The target was adenylate kinase from Chloroflexota.

Target sequence: MNIILLGPPGAGKGTQAEYISKKFDLNKVSTGDLFRENIKNNSPLGQKANEFVNSGKLVPDQIVTDMINNWLISNTDNWLLDGFPRTINQAKSLNQILKSCNQILNSVLLISVPNNMLVDRLLERQKIEKRSDDNMETIQVRINTYEEETKPLITYYQQENILSEIDGSQSISNVSISIEKELANIKKKINN

Starting binder sequence: MSEEEKERIRRKGKEGLERIKKVYRENGLSEKVIRANATIFRGIVKDLVEGKITPEQALDRAIEEMESLPHPYSLYFVLQVYYLIQ

All structures and binding effects were computed rather than measured.

## Asp47 to Asn

Binder Asp47, in helix 2, hydrogen-bonded to target Ser132 but lay near the like charge of Asp133. When Asn was engineered in, the target was predicted to find the binder an essentially unchanged partner. Asn47 made no lasting contact, so lost bonding may have offset relieved repulsion. The starting design remained the parent sequence, the best so far and the basis of the next mutant.

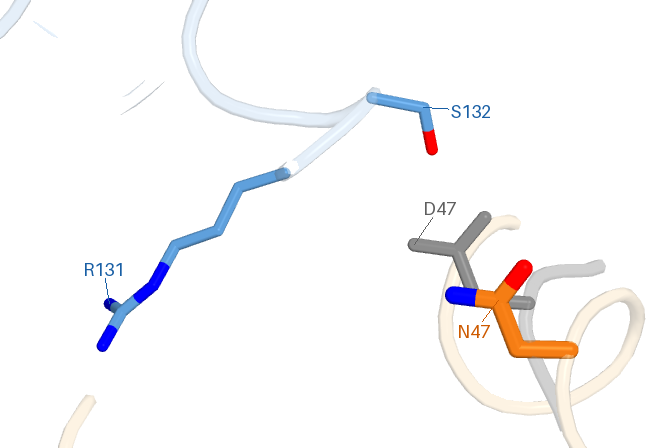
Asp47 to Asn beside target Arg131 and Ser132, with the old side chain gray, the new one orange and target residues blue. Throughout, dashed lines are the polar contacts of just the one model drawn; the text follows the consensus of the predictions, so the two can differ.

## Leu75 to Met

The next mutation considered was Leu75 to Met, where helix 4 rested against target Phe35 and Val59. Predicted affinity was neither raised nor lowered, and Leu stayed. Met kept those contacts and reached target Val64, apparently without net benefit.

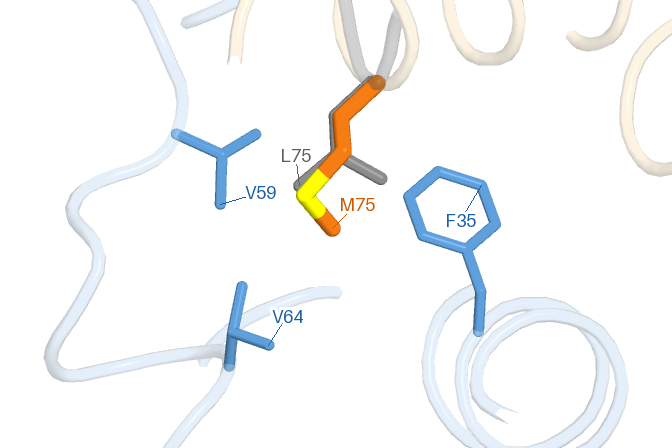
Leu75 to Met, with target Phe35, Val59 and Val64.

## Val23 to Tyr

Val23, in helix 1, sat against the target loop at Gly56 and Leu58. When Tyr was introduced into the parent sequence, modelled binding was greatly weakened, and the mutant was discarded. Tyr only grazed target Leu58 and Pro60, and binder Tyr73 lost contact with Leu58, suggesting that the ring was too bulky here.

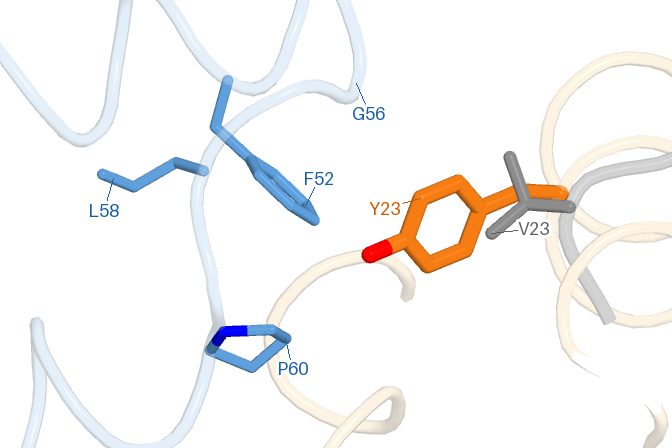
Val23 to Tyr, with target Phe52, Gly56, Leu58 and Pro60.

## Arg19 to Thr

Arg19, also in helix 1, made marginal contact with target Val53 and Asn54. In terms of predicted binding, mutation to Thr made the binder inferior to the parent sequence, which was retained. Thr had no stable partner, and binder Glu67 lost its salt bridge to target Lys13. The local contacts did not explain the decline.

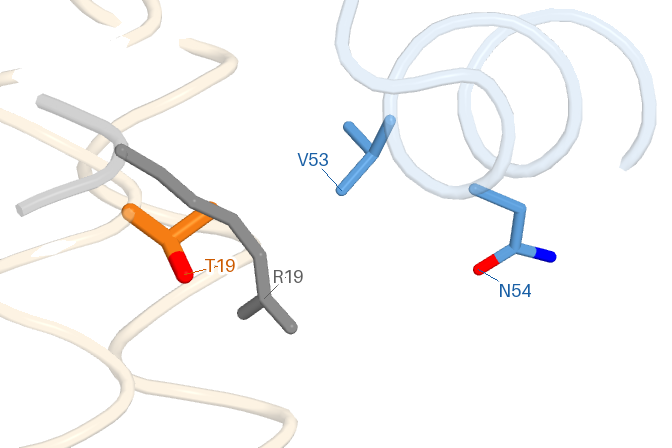
Arg19 to Thr, with target Val53 and Asn54.

## Lys32 to Phe, Gly43 to Asn and Leu69 to Ala

In helix 2, Lys32 touched target Val141 and Gly43 skirted Ser132 and Asp133, while the binder's loop residue Leu69 made a backbone hydrogen bond to target Arg86. With Phe32, Asn43 and Ala69 in place, predicted binding fell, and none was kept. Phe32 still met Val141, Asn43 bonded to the Ser132 backbone, and Ala69 exchanged its Arg86 bond for contact with target Arg142. That lost bond may have mattered, but no mutation could be blamed individually.

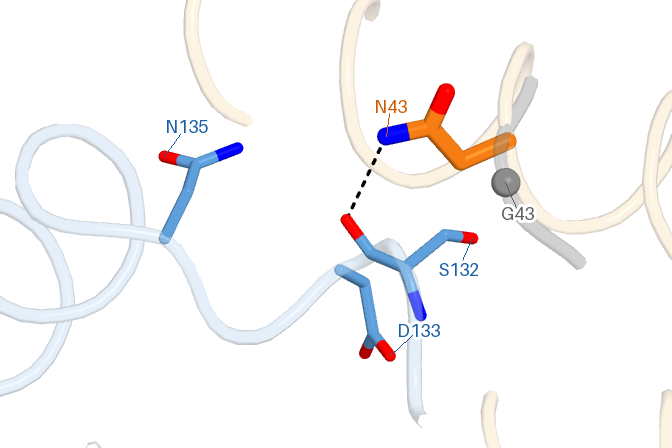
Gly43 to Asn, with target Ser132, Asp133 and Asn135.

## Tyr76 to Lys

Tyr76, in helix 4, covered target Val53, Gly56 and Leu58 and hydrogen-bonded to the Val53 backbone. Once Lys was substituted, the target was expected to find the binder a far looser partner, so Tyr stayed. Lys merely brushed target Val59. A flexible, charged chain probably could not replace a broad ring on this largely nonpolar surface.

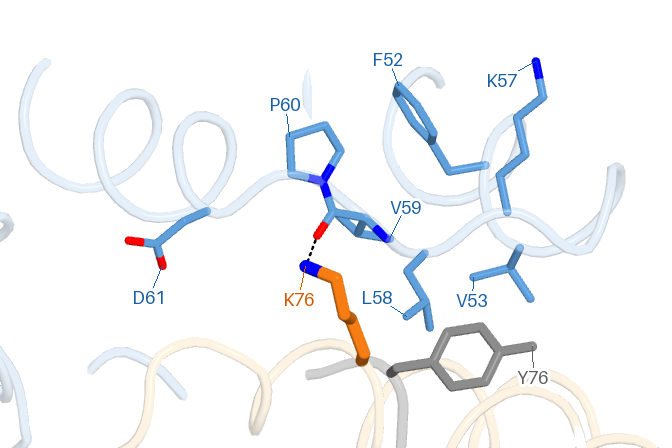
Tyr76 to Lys, with target residues including Val53, Leu58 and Val59.

## Leu75 to Ala

Leu75, the neighbor of target Phe35 and Val59, was next mutated to Ala. Relative to the parent sequence, computed affinity was raised, and this mutant became the new parent. Ala preserved both contacts, while binder His71 gained hydrogen bonds to target Thr31 and the Gly83 backbone. Since the longer Met had brought no gain, a small side chain may have let helix 4 settle more comfortably.

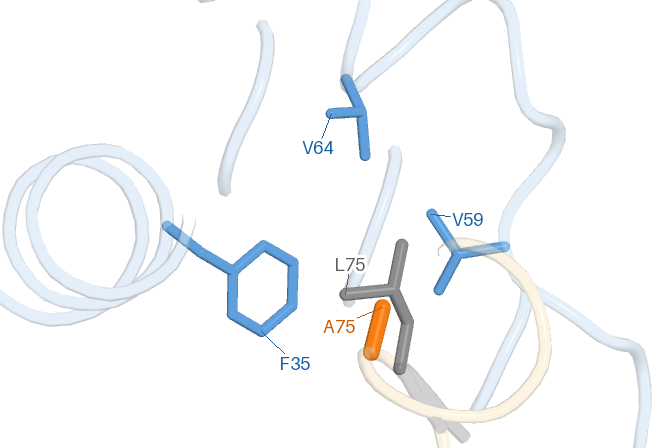
Leu75 to Ala, with target Phe35, Val59 and Val64.

## Glu65 to Tyr

Glu65, in helix 3, formed salt bridges with target Arg125, Arg131 and Arg142 but lay close to Asp133 and Asp134. When Tyr was introduced, predicted binding improved, and the mutation joined Ala75 in the parent sequence. Tyr hydrogen-bonded to Arg131 and Asp133 and leaned against Asp133 and Arg142. A neutral ring plausibly suited this patch of mixed charge by supplying contact without repelling the aspartates.

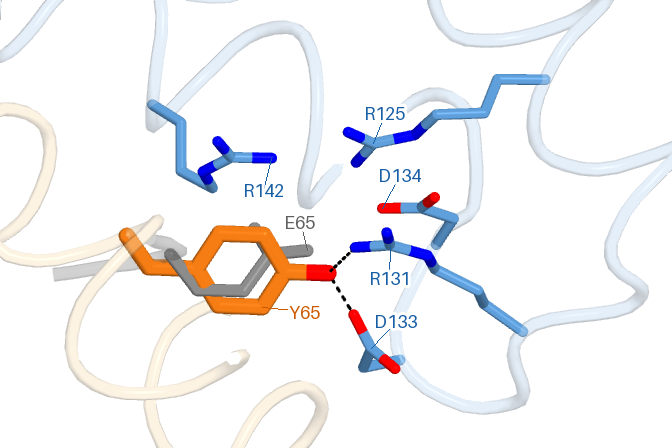
Glu65 to Tyr, with target Arg125, Arg131, Asp133, Asp134 and Arg142.

## Val23 to Ile, Arg61 to Pro and Leu69 to Lys

Binder Val23 touched target Gly56, Arg61 met target Arg131 and formed a salt bridge with Asp133, and the Leu69 backbone bonded to target Arg86. For modelled binding, Ile23, Pro61 and Lys69 together made the mutant far inferior to the parent sequence, and it was dropped. Ile23 met target Lys57 and Leu58, and Lys69 added target Thr145, but the salt bridge vanished, as did the hydrogen bonds of binder Tyr65. Proline may have distorted helix 3, although its effect was not isolated.

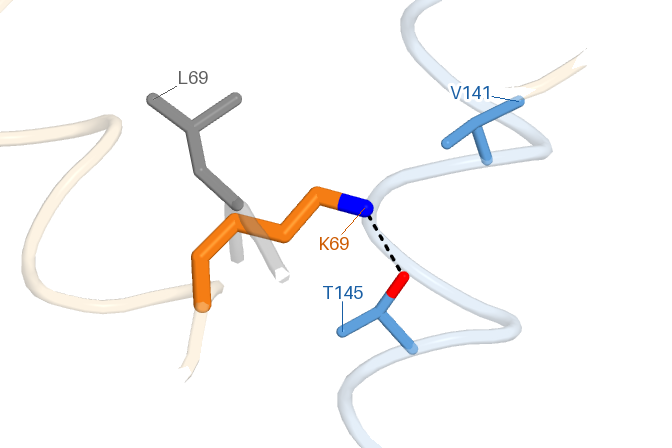
Leu69 to Lys, with target Val141 and Thr145.

## Leu59, Leu69 and His71 to Phe

Binder Leu59 scarcely reached target Arg36 and Lys40, and Leu69 bonded to target Arg86. His71, in helix 4, hydrogen-bonded to target Asp61 and Glu149 and touched Thr87. With Phe at all three positions, predicted binding rose, and all were carried forward.

Phe59 lay against Arg36 and Lys40, while Phe69 kept its backbone bond and added target Val141, Arg142 and Thr145. Phe71 entered a hydrophobic cluster of target Phe35, Val59, Pro60, Ile63 and Val64. Greater nonpolar burial was the likely cause, though credit belonged to the set.

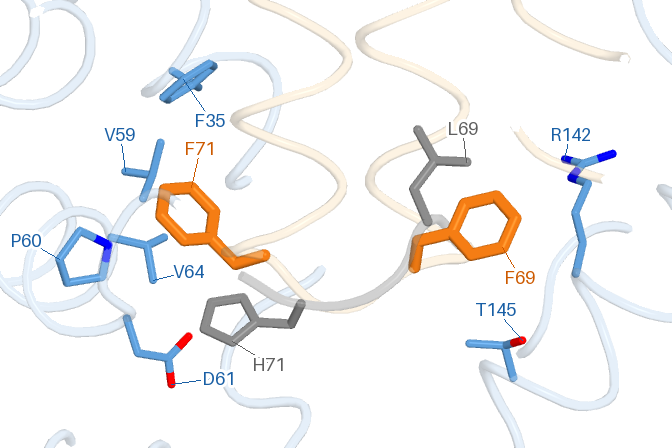
His71 to Phe and Leu69 to Phe, with the old binder laid onto the new pose, near target Phe35, Val59, Val64, Arg142 and Thr145.

## Asn27 to Val, Ser68 to Asp and Val78 to Gly

Binder Asn27 touched target Leu58, Ser68 hydrogen-bonded to target Arg142, and Val78 met target Phe35. With Val27, Asp68 and Gly78 engineered in, the target was predicted to find much the same partner, and the parent sequence stood. Val27 retained Leu58, Asp68 formed a salt bridge with Arg142, and Gly78 lost Phe35. Gain and loss may have cancelled.

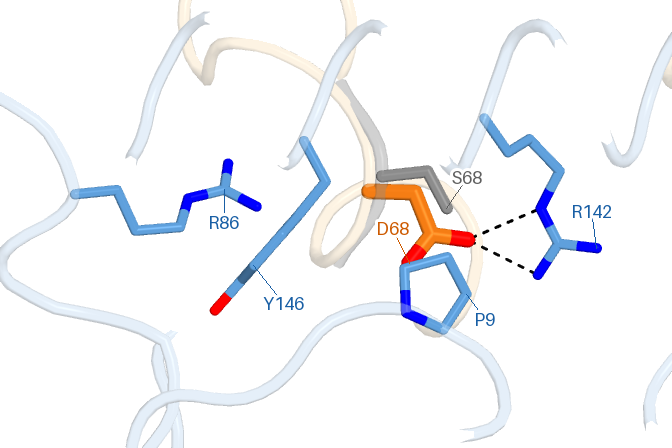
Ser68 to Asp, with target Pro9, Arg86, Arg142 and Tyr146.

## Ala36 to His, Tyr65 to Trp and Tyr83 to Ser

Binder Ala36 contacted target Thr138 and Val141, Tyr65 engaged target Asp133 and Arg142, and Tyr83 hydrogen-bonded to target Asn50 and Asn54. Considered together, His36, Trp65 and Ser83 neither raised nor lowered computed affinity and were not adopted. His36 bonded to target Glu137, Trp65 kept only Arg142, and Ser83 disengaged. Either the tyrosines' hydrogen bonds were dispensable or the new contacts compensated.

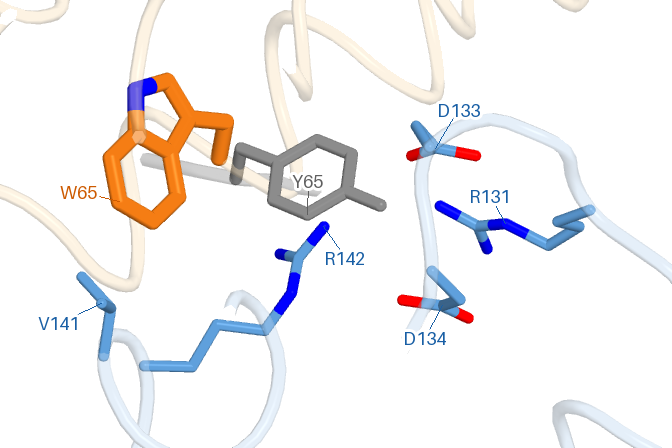
Tyr65 to Trp, with target residues including Asp133 and Arg142.

## Leu79 to Ala

Leu79, in helix 4, nestled among target Phe35, Ile39, Ala49, Asn50 and Val53. When Ala was introduced, predicted binding was left essentially unchanged, and Leu was retained. Ala reached only Val53, while binder Tyr82 gained target Lys40. The contacts did not readily explain this tolerance.

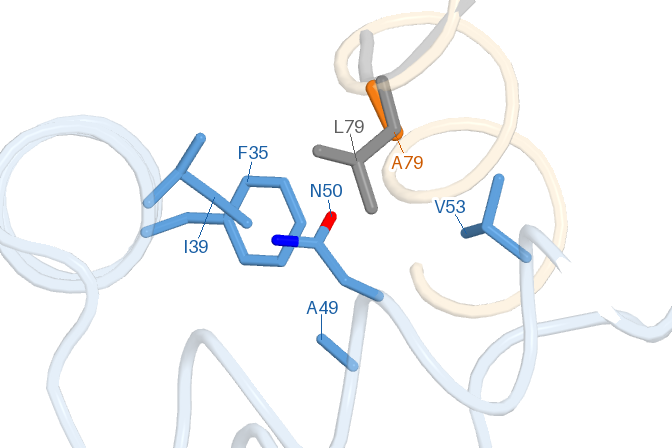
Leu79 to Ala, with target Phe35, Ile39, Ala49, Asn50 and Val53.

## Glu67 to Trp

Glu67, in helix 3, made a backbone hydrogen bond to target Arg86. In terms of expected binding, Trp left the mutant on par with the parent sequence and was not kept. The bond persisted, as it need not depend on the side chain, and new contacts with target Ser30, Asp82 and Gly83 apparently added little.

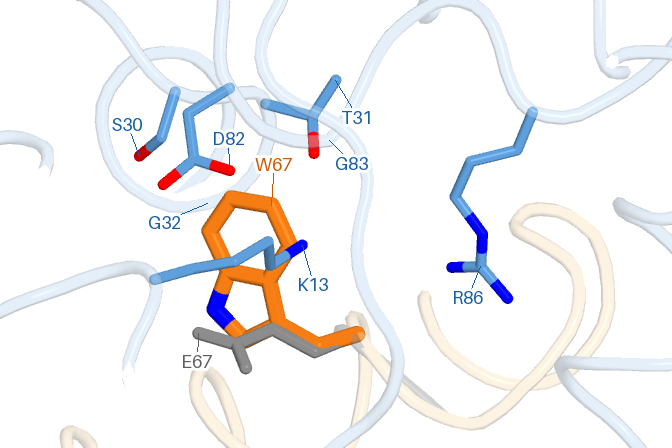
Glu67 to Trp, with target residues including Ser30, Asp82, Gly83 and Arg86.

## Phe71 to Lys

Binder Phe71 occupied the target's hydrophobic cluster around Phe35 and Val59. With Lys in its place, modelled binding fell, so Phe stayed. Lys turned toward target Thr87 and Glu149, and binder Met66, Phe69 and Pro72 lost backbone hydrogen bonds to the target. The ring probably both filled a site unsuited to charge and steadied the neighboring backbone.

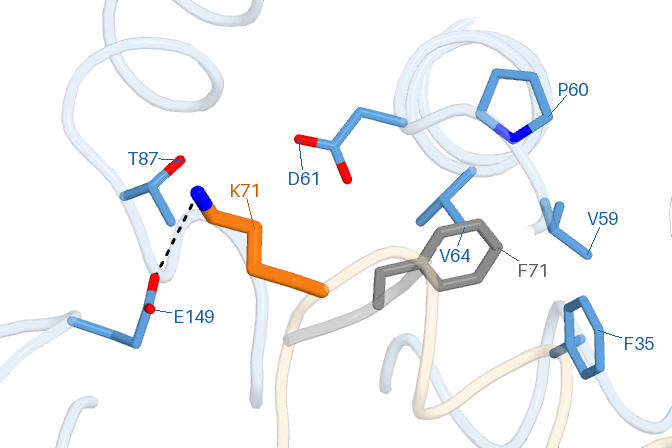
Phe71 to Lys, with target residues including Phe35, Val59, Thr87 and Glu149.

## The resulting design and the target's preferences

The best design carried Leu59 to Phe, Glu65 to Tyr, Leu69 to Phe, His71 to Phe and Leu75 to Ala. It had a confidently modelled interface and was predicted to bind far better than the starting design.

Final sequence: MSEEEKERIRRKGKEGLERIKKVYRENGLSEKVIRANATIFRGIVKDLVEGKITPEQAFDRAIEYMESFPFPYSAYFVLQVYYLIQ

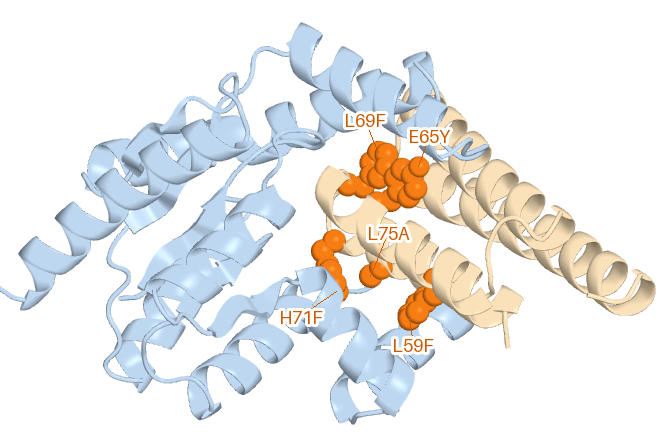
The final complex, with the target pale blue, the binder pale orange and side chains that differ from the start as orange spheres.

The predictions favored a binder whose helix 4 covered the nonpolar surface around target Phe35 and Val53 to Val64. That meant aromatic residues at binder positions 71 and 76, a small one at 75, and a compact Val23 alongside. Against the charged patch around target Asp133 and Arg142, they preferred a neutral aromatic to Glu at binder position 65. Phe59 and Phe69 were favored only as part of a set with Phe71.

The predictions disfavored Lys at binder position 71 or 76, Tyr at 23, Thr at 19 and, less certainly, Pro within helix 3. Positions 47, 67 and 79 tolerated the substitutions tried. Extra contact alone did not reliably improve predicted binding, which seemed to depend more on matching side-chain size and polarity to each site.